Client: Which surface of the target does the binder cover?

Consultant: A patch of helices, strands and loops on an N-acetyltransferase domain-containing protein from Flavobacteriaceae. All structures and binding outcomes here are computed, not measured.

Client: The target sequence is: MNLINAETSDLEITYRIKRNSIKQYVEKIWGWNDSFQREIHKQKFIAHDIKLIEHNEKKIGFIVIKETDLEIYIENLLIEQNFQNLGIGKLVMEPIIKRAKTKKKQIRLQVFKINSKAQRFYVNLGFEKISDLENHIEMKKY

The binder, a nanobody, starts as: QVQLVESGGGLVQVGGSLRLSCVVSGSIFELDFMGWYRQAPGKRREMVADIGIPGNTKYAGSVKGRFTISRDNAKKTSYLQMNNVKPEDTGVYYCRLASYGEYWGQGTQVTVSS

Structure prediction before any mutation:
Amino acid sequence: MNLINAETSDLEITYRIKRNSIKQYVEKIWGWNDSFQREIHKQKFIAHDIKLIEHNEKKIGFIVIKETDLEIYIENLLIEQNFQNLGIGKLVMEPIIKRAKTKKKQIRLQVFKINSKAQRFYVNLGFEKISDLENHIEMKKY
Amino acid sequence: QVQLVESGGGLVQVGGSLRLSCVVSGSIFELDFMGWYRQAPGKRREMVADIGIPGNTKYAGSVKGRFTISRDNAKKTSYLQMNNVKPEDTGVYYCRLASYGEYWGQGTQVTVSS
Repeated sequence: MNLINAETSDLEITYRIKRNSIKQYVEKIWGWNDSFQREIHKQKFIAHDIKLIEHNEKKIGFIVIKETDLEIYIENLLIEQNFQNLGIGKLVMEPIIKRAKTKKKQIRLQVFKINSKAQRFYVNLGFEKISDLENHIEMKKY
Repeated sequence: QVQLVESGGGLVQVGGSLRLSCVVSGSIFELDFMGWYRQAPGKRREMVADIGIPGNTKYAGSVKGRFTISRDNAKKTSYLQMNNVKPEDTGVYYCRLASYGEYWGQGTQVTVSS
């Protein structure tokens, strides 16, 4: 498993990963229109903010991290369903947790209320729920 | 850092009009169903209007036909046009941006006076 910087040519694969990862939740809450979602993804795509997750020469996920002096915010961590339960999420998160500890920063993220699998994943990594939002739970690891 | 800043709130007479704006600032990859919620004193926060998918604008029944939500993606701005306001429209109006994550503004007060 490698983390590699995204390039402009990765716009389509990052859209595909995003759709396959979150459509089931977004559709239940707001609905899903593929043309609209593609256009917004294109408008917001900033390749250098994105780290692709590569496993056996396949781009199977991505992570977007925003770091400040006080915290590491994980804006997105998306892994294709066929590659979940292989420990890849943990392998991605371990260096981030180590960096946060070394730099004395907390890690913060959000997860859909209806995504119990992701919630359990973060709890098992030592994250705690800190608030309920309308459709999401905010979680932190100190 | 993602921030949502509401403006345009204030005092308005019954039957009058007011336009709220919400500007999203900061770097954000993820996108977005923009919405407006409100909270009257002693009540739960409720959805007022939601815009995201073209042709799928949603309104609370109590504001339908009087309020209009719109968006300007280039300016990262959502608008709520409030027409023919009623006393029950009084409350704090919150802008919301959601998709993978969820982000809220601090709110702007709207007070409808008779």

Numbering runs sequentially along each chain, without antibody conventions. The residues replaced are the binder's, and those they touch are the target's. What happens in the first step, Pro54 to Asp with Ser99 to Pro?

Consultant: Pro54 rests on Phe36, and Ser99's backbone hydrogen-bonds to His136. Predicted affinity is much lower than for the start, which remains the running best. No reliable pose emerges. Charge may suit Phe36 poorly, or proline may distort CDR3.

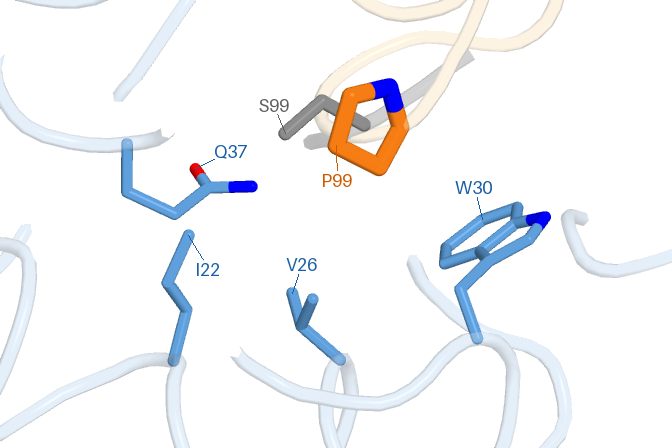
Ser99 to Pro near target Trp30 and Gln37, with the old side chain gray, the new one orange and target residues blue. Throughout, dashed lines are the polar contacts of just the one model drawn; some don't hold up in repeat predictions, and the text doesn't count them.

Client: And Ser27 to Asp, Phe33 to Leu and Tyr103 to Asp?

Consultant: Ser27's backbone bonds to Lys66, Phe33 lies against Val26 and Trp30, and Tyr103 hydrogen-bonds to Tyr73. The trio is predicted to impair binding severely, leaving the pose uncertain. Losing two aromatic rings may be the cost.

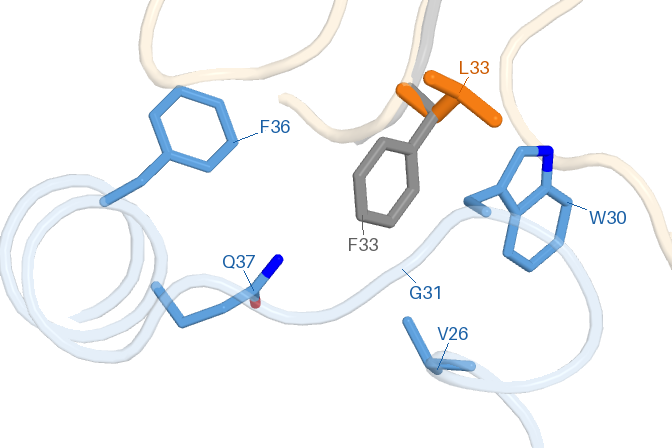
Phe33 to Leu near target Val26 and Trp30.

Client: What about Phe29 to Asn, Arg96 to Leu and Gly101 to Leu?

Consultant: Phe29 nestles among His41, Phe45, Ile50 and Phe62. Arg96 grazes Trp30, and Gly101 grazes Gln110 and His136. Predicted affinity is far lower, with no dependable placement. Small, polar asparagine probably fills that largely hydrophobic site badly, though any of the three could be responsible.

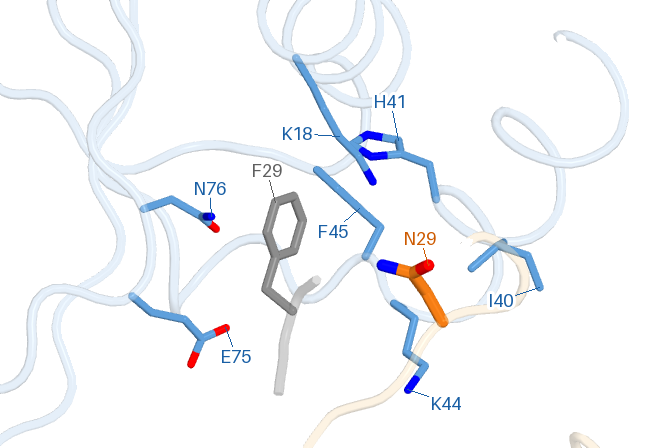
Phe29 to Asn near target His41 and Phe45.

Client: Glu30 to Asn with Asp50 to Tyr?

Consultant: Glu30 only brushes Lys44 and Asn76, and Asp50 brushes Trp30. Predicted affinity is lower. Asn30 finds no lasting partner, while Tyr50 meets Glu39 and Ile40 and hydrogen-bonds to Gln43. The binder sits differently, perhaps trading better contacts for these.

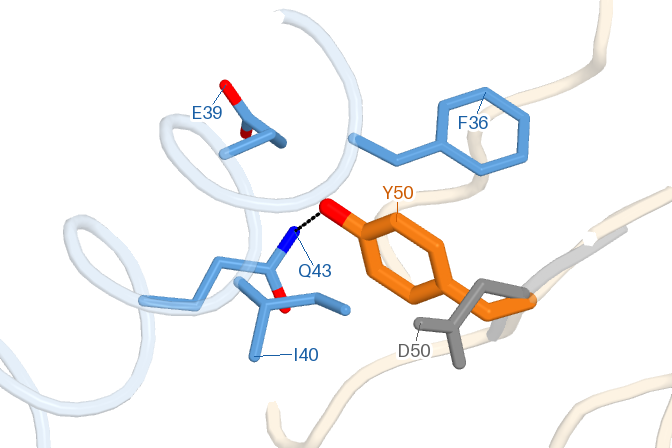
Asp50 to Tyr near target Glu39, Ile40 and Gln43.

Client: How do Asn56 to Ser and Glu102 to Ser fare?

Consultant: Asn56 hardly reaches Trp30. Glu102 hydrogen-bonds to the backbone of Glu134, Asn135 and His136, to His136's side chain, and through its own backbone to Gln110. The pair is predicted to impair binding greatly, and no convincing pose forms. Serine is probably too short for that network.

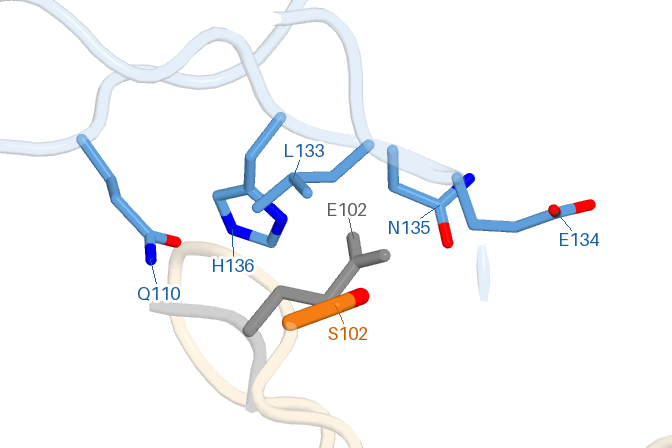
Glu102 to Ser near target Glu134, Asn135 and His136.

Client: What of Phe33 to Tyr, Tyr100 to Asp and Gly101 to Thr?

Consultant: Phe33 covers Val26 and Trp30, and Gly101 makes little contact. Tyr100 lies against Ile22, Glu75, Asn76 and Leu78, and bonds to Leu77 and His136. Predicted affinity is higher, making this the running best.

In a shifted pose, Tyr33 adds Phe36 and a hydrogen bond to Gln37, and Thr101 bonds to Tyr73. Asp100 forms salt bridges with Lys18 and Lys44, despite the like charge of nearby Glu75. Together these gains seem to outweigh the packing that the binder's Phe29 loses.

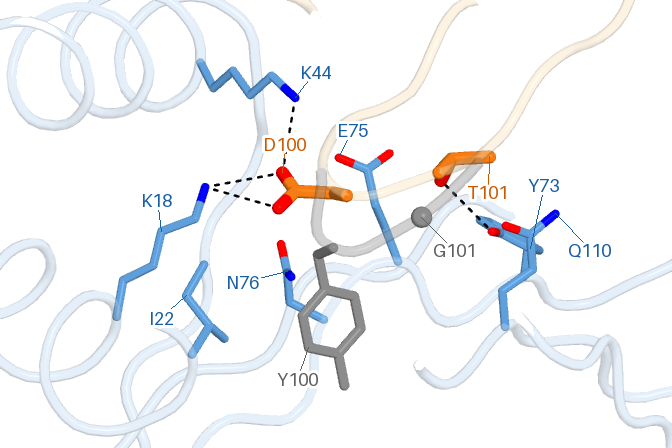
Tyr100 to Asp and Gly101 to Thr near target Lys18, Lys44 and Tyr73.

Client: Building on that, Thr101 to Gly and Glu102 to Gln?

Consultant: Thr101 bonds to Tyr73, and Glu102 holds the loop leading to His136. Predicted affinity is much lower, without a trustworthy pose. Glycine has no hydroxyl, and glutamine, though as long as glutamate, may accept the loop's hydrogen bonds less well.

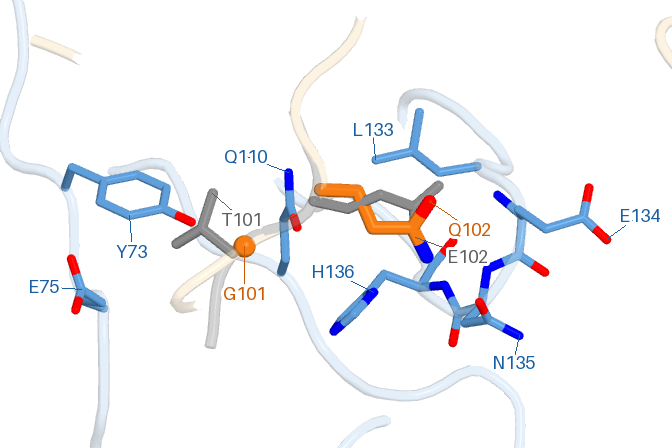
Glu102 to Gln and Thr101 to Gly near target Tyr73 and His136.

Client: Asp32 to Asn, Tyr33 to Phe and Arg96 to Gly?

Consultant: Asp32 pairs with Lys44, Tyr33 bonds to Gln37 beside Trp30, and Arg96 skims Trp30, Glu134 and Asn135. These replacements are predicted to impair binding sharply. The pose shifts, and Asn32 and Gly96 have no stable contacts. Phe33 keeps Trp30 and Phe36 but cannot bond to Gln37. The lost salt bridge and hydroxyl may both matter.

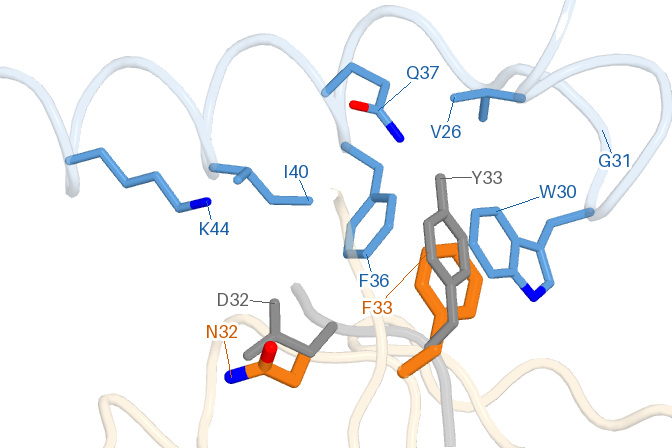
Tyr33 to Phe and Asp32 to Asn near target Gln37 and Lys44.

Client: And Ile28 to Ser with Tyr33 to Leu?

Consultant: Ile28 leans on Gln43 and Lys44, while Tyr33 spans Val26, Trp30, Phe36 and Gln37. Predicted affinity is far lower. Ser28 comes away from the target and Leu33 retains only Trp30, so the smaller side chains probably leave too much helix uncovered.

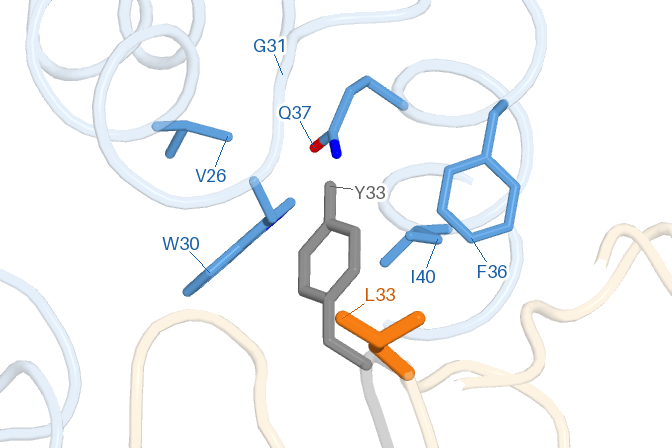
Tyr33 to Leu near target Trp30, Phe36 and Gln37.

Client: What comes of Ile53 to Thr and Arg96 to Asn?

Consultant: Ile53 lies along Gly31, Trp32 and Asn33, and shares a backbone hydrogen bond with Trp30. Arg96 makes only glancing contacts. This step is predicted to impair binding heavily, and the pose is unresolved. Threonine may pack less well, or arginine may matter in ways its contacts don't show.

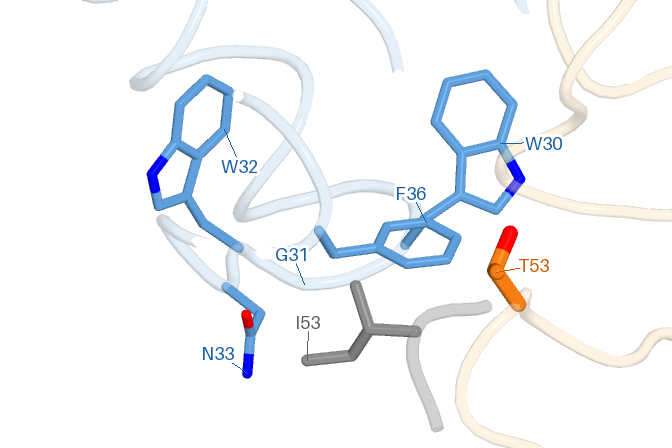
Ile53 to Thr near target Gly31, Trp32 and Asn33.

Client: Leu31 to Met with Gly52 to Val?

Consultant: Leu31 touches Phe36, Glu39, Ile40 and Gln43, and Gly52 scarcely meets Trp30. The pair is predicted to improve binding and becomes the running best. Met31 keeps Phe36 and Glu39, and Val52 now presses on Trp30. That hydrophobic contact may offset the hydrogen bonds to Trp30 lost by the binder's Ile53 and Asn56, though the replacements can't be credited separately.

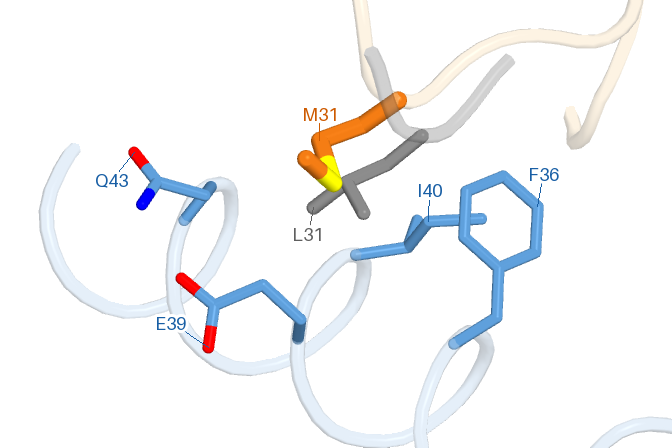
Leu31 to Met near target Phe36 and Glu39.

Client: From there, Thr101 to Ile and Glu102 to Val?

Consultant: Thr101 packs against and bonds to Tyr73, and Glu102 retains its loop network. Predicted affinity is much lower, with no credible pose. Neither new side chain can hydrogen-bond, a likely explanation.

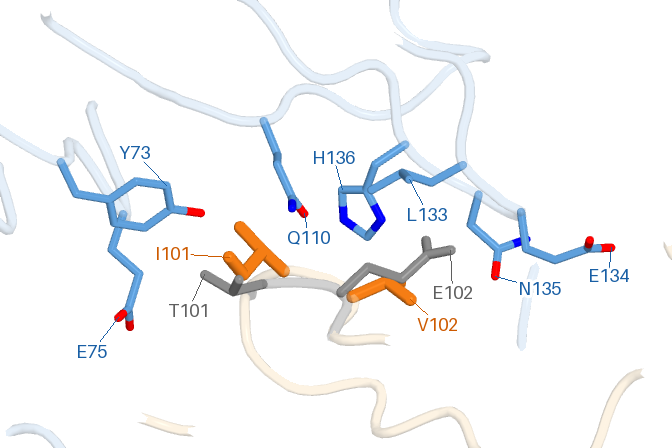
Glu102 to Val and Thr101 to Ile near target Tyr73 and His136.

Client: How about Glu30 to Ser and Ala98 to Ile?

Consultant: Glu30 now just brushes Phe36, and Ala98 sits against Trp30. Predicted affinity is higher, and the running best takes both replacements. Ser30 settles against Ile40 and Gln43, Ile98 stays on Trp30, and the binder's Asp100 gains packing with Lys44. A smaller residue at the helix and a larger one over the tryptophan may fit more snugly.

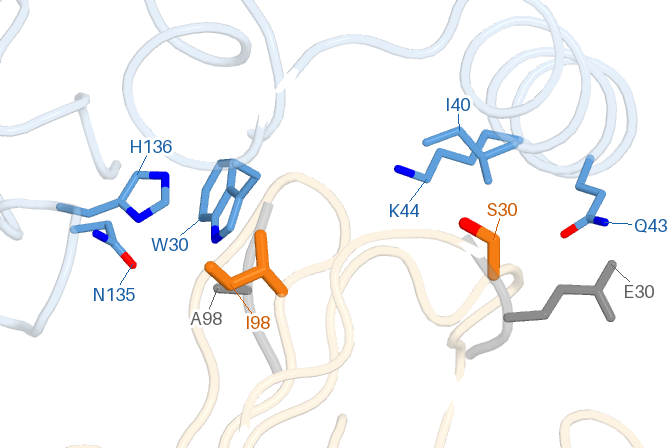
Glu30 to Ser and Ala98 to Ile near target Trp30, Ile40 and Gln43.

Client: Asn56 to Thr, Asp100 to Arg and Glu102 to Thr?

Consultant: Asn56 has no regular partner, Asp100 bridges Lys18 and Lys44, and Glu102 grips the His136 loop. Together they are predicted to impair binding drastically, with no firm placement. Arginine would put positive charge beside the lysines, and threonine probably falls short of the loop.

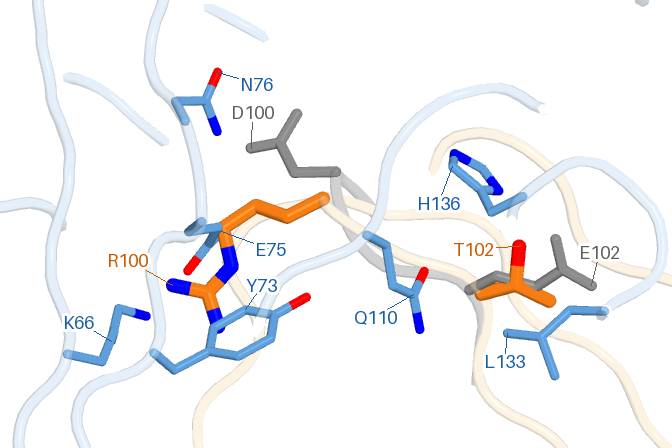
Asp100 to Arg and Glu102 to Thr near target Glu75 and His136.

Client: And Ser30 to Gly with Ile98 to Val?

Consultant: Ser30 touches Ile40 and Gln43, and Ile98 touches Trp30. Predicted affinity is about the same, so the running best stands. Gly30 only skims Gln43 and Lys44, Val98 still covers Trp30, and the binder's Arg96 gains a hydrogen bond to Asn135. Both positions appear to tolerate trimming.

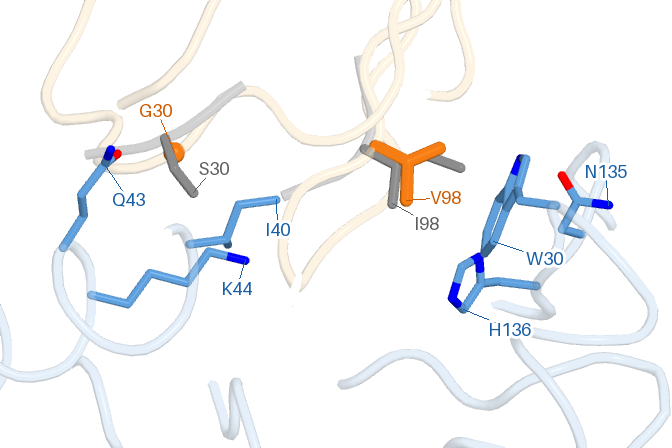
Ser30 to Gly and Ile98 to Val near target Trp30 and Gln43.

Client: What about Ser30 to Tyr, Thr101 to Ser and Glu102 to Asp?

Consultant: Ser30 sits at Ile40 and Gln43, Thr101 at Tyr73, and Glu102 at the His136 loop. Predicted affinity is far lower, and the pose is in doubt. Aspartate keeps the charge but may lack the reach, while tyrosine could crowd the helix.

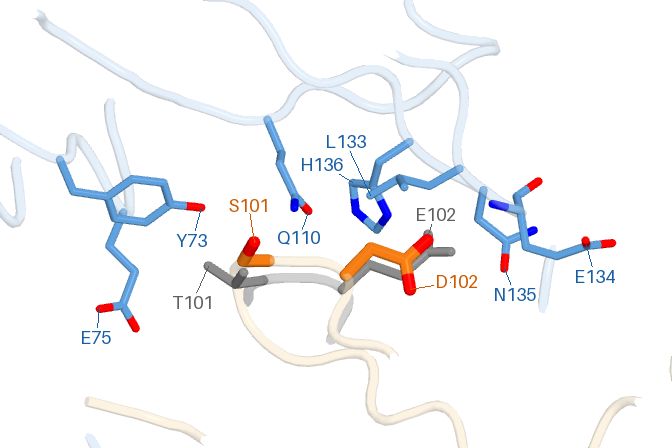
Glu102 to Asp and Thr101 to Ser near target Tyr73 and His136.

Client: Ser30 to Thr, Tyr33 to Leu and Glu102 to Leu?

Consultant: Ser30 meets Ile40 and Gln43, Tyr33 covers Trp30 and Phe36 and bonds to Gln37, and Glu102 ties down the loop. This is predicted to impair binding severely, yielding no reliable pose. The leucines cannot make those side-chain hydrogen bonds, which is probably the cost.

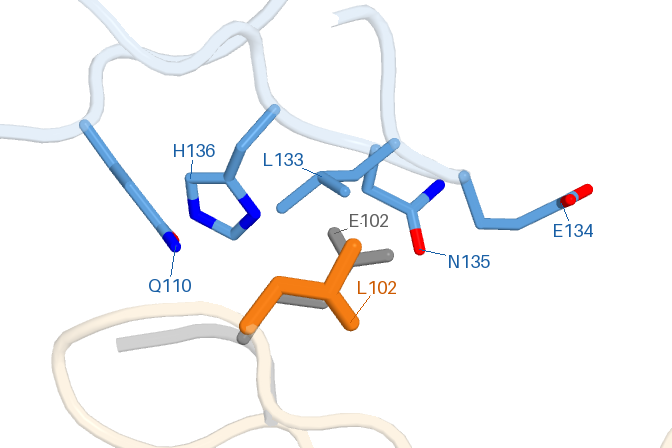
Glu102 to Leu near target Glu134, Asn135 and His136.

Client: Which design is best overall?

Consultant: The one from step 13, carrying Ser30, Met31, Tyr33, Val52, Ile98, Asp100 and Thr101. Its modelled interface is confident, and its predicted affinity is much higher than the start's. Its sequence is: QVQLVESGGGLVQVGGSLRLSCVVSGSIFSMDYMGWYRQAPGKRREMVADIVIPGNTKYAGSVKGRFTISRDNAKKTSYLQMNNVKPEDTGVYYCRLISDTEYWGQGTQVTVSS

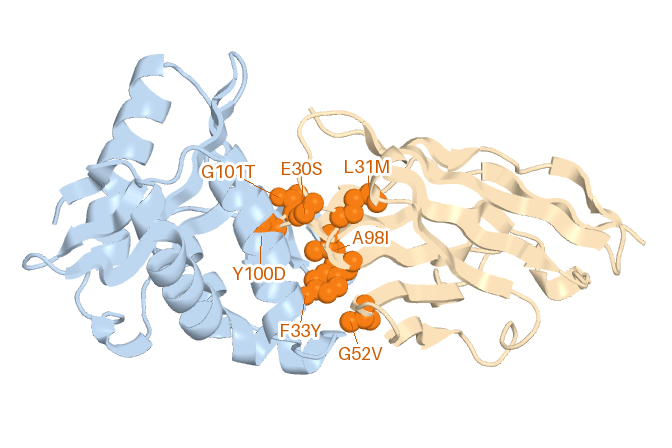
The final complex, with the target pale blue, the binder pale orange and side chains differing from the start as orange spheres.

Client: So what does this target want from a binder?

Consultant: The predictions favor hydrophobic cover for the target's Trp30 and Phe36, supplied by the binder's Tyr33, Val52, Ile53, Pro54 and Ile or Val at 98, with Tyr33's hydroxyl reaching Gln37. They favor acidic side chains at binder positions 32 and 100 facing the target's lysines, threonine at 101 for Tyr73, and a small residue at 30.

Most consistently, they favor glutamate at 102 for the His136 loop: every design replacing it loses its predicted pose, although each carries other replacements too. With the same caution, they suggest avoiding leucine at 33, positive charge at 100, loss of the charge at 32, and shorter or uncharged side chains at 102.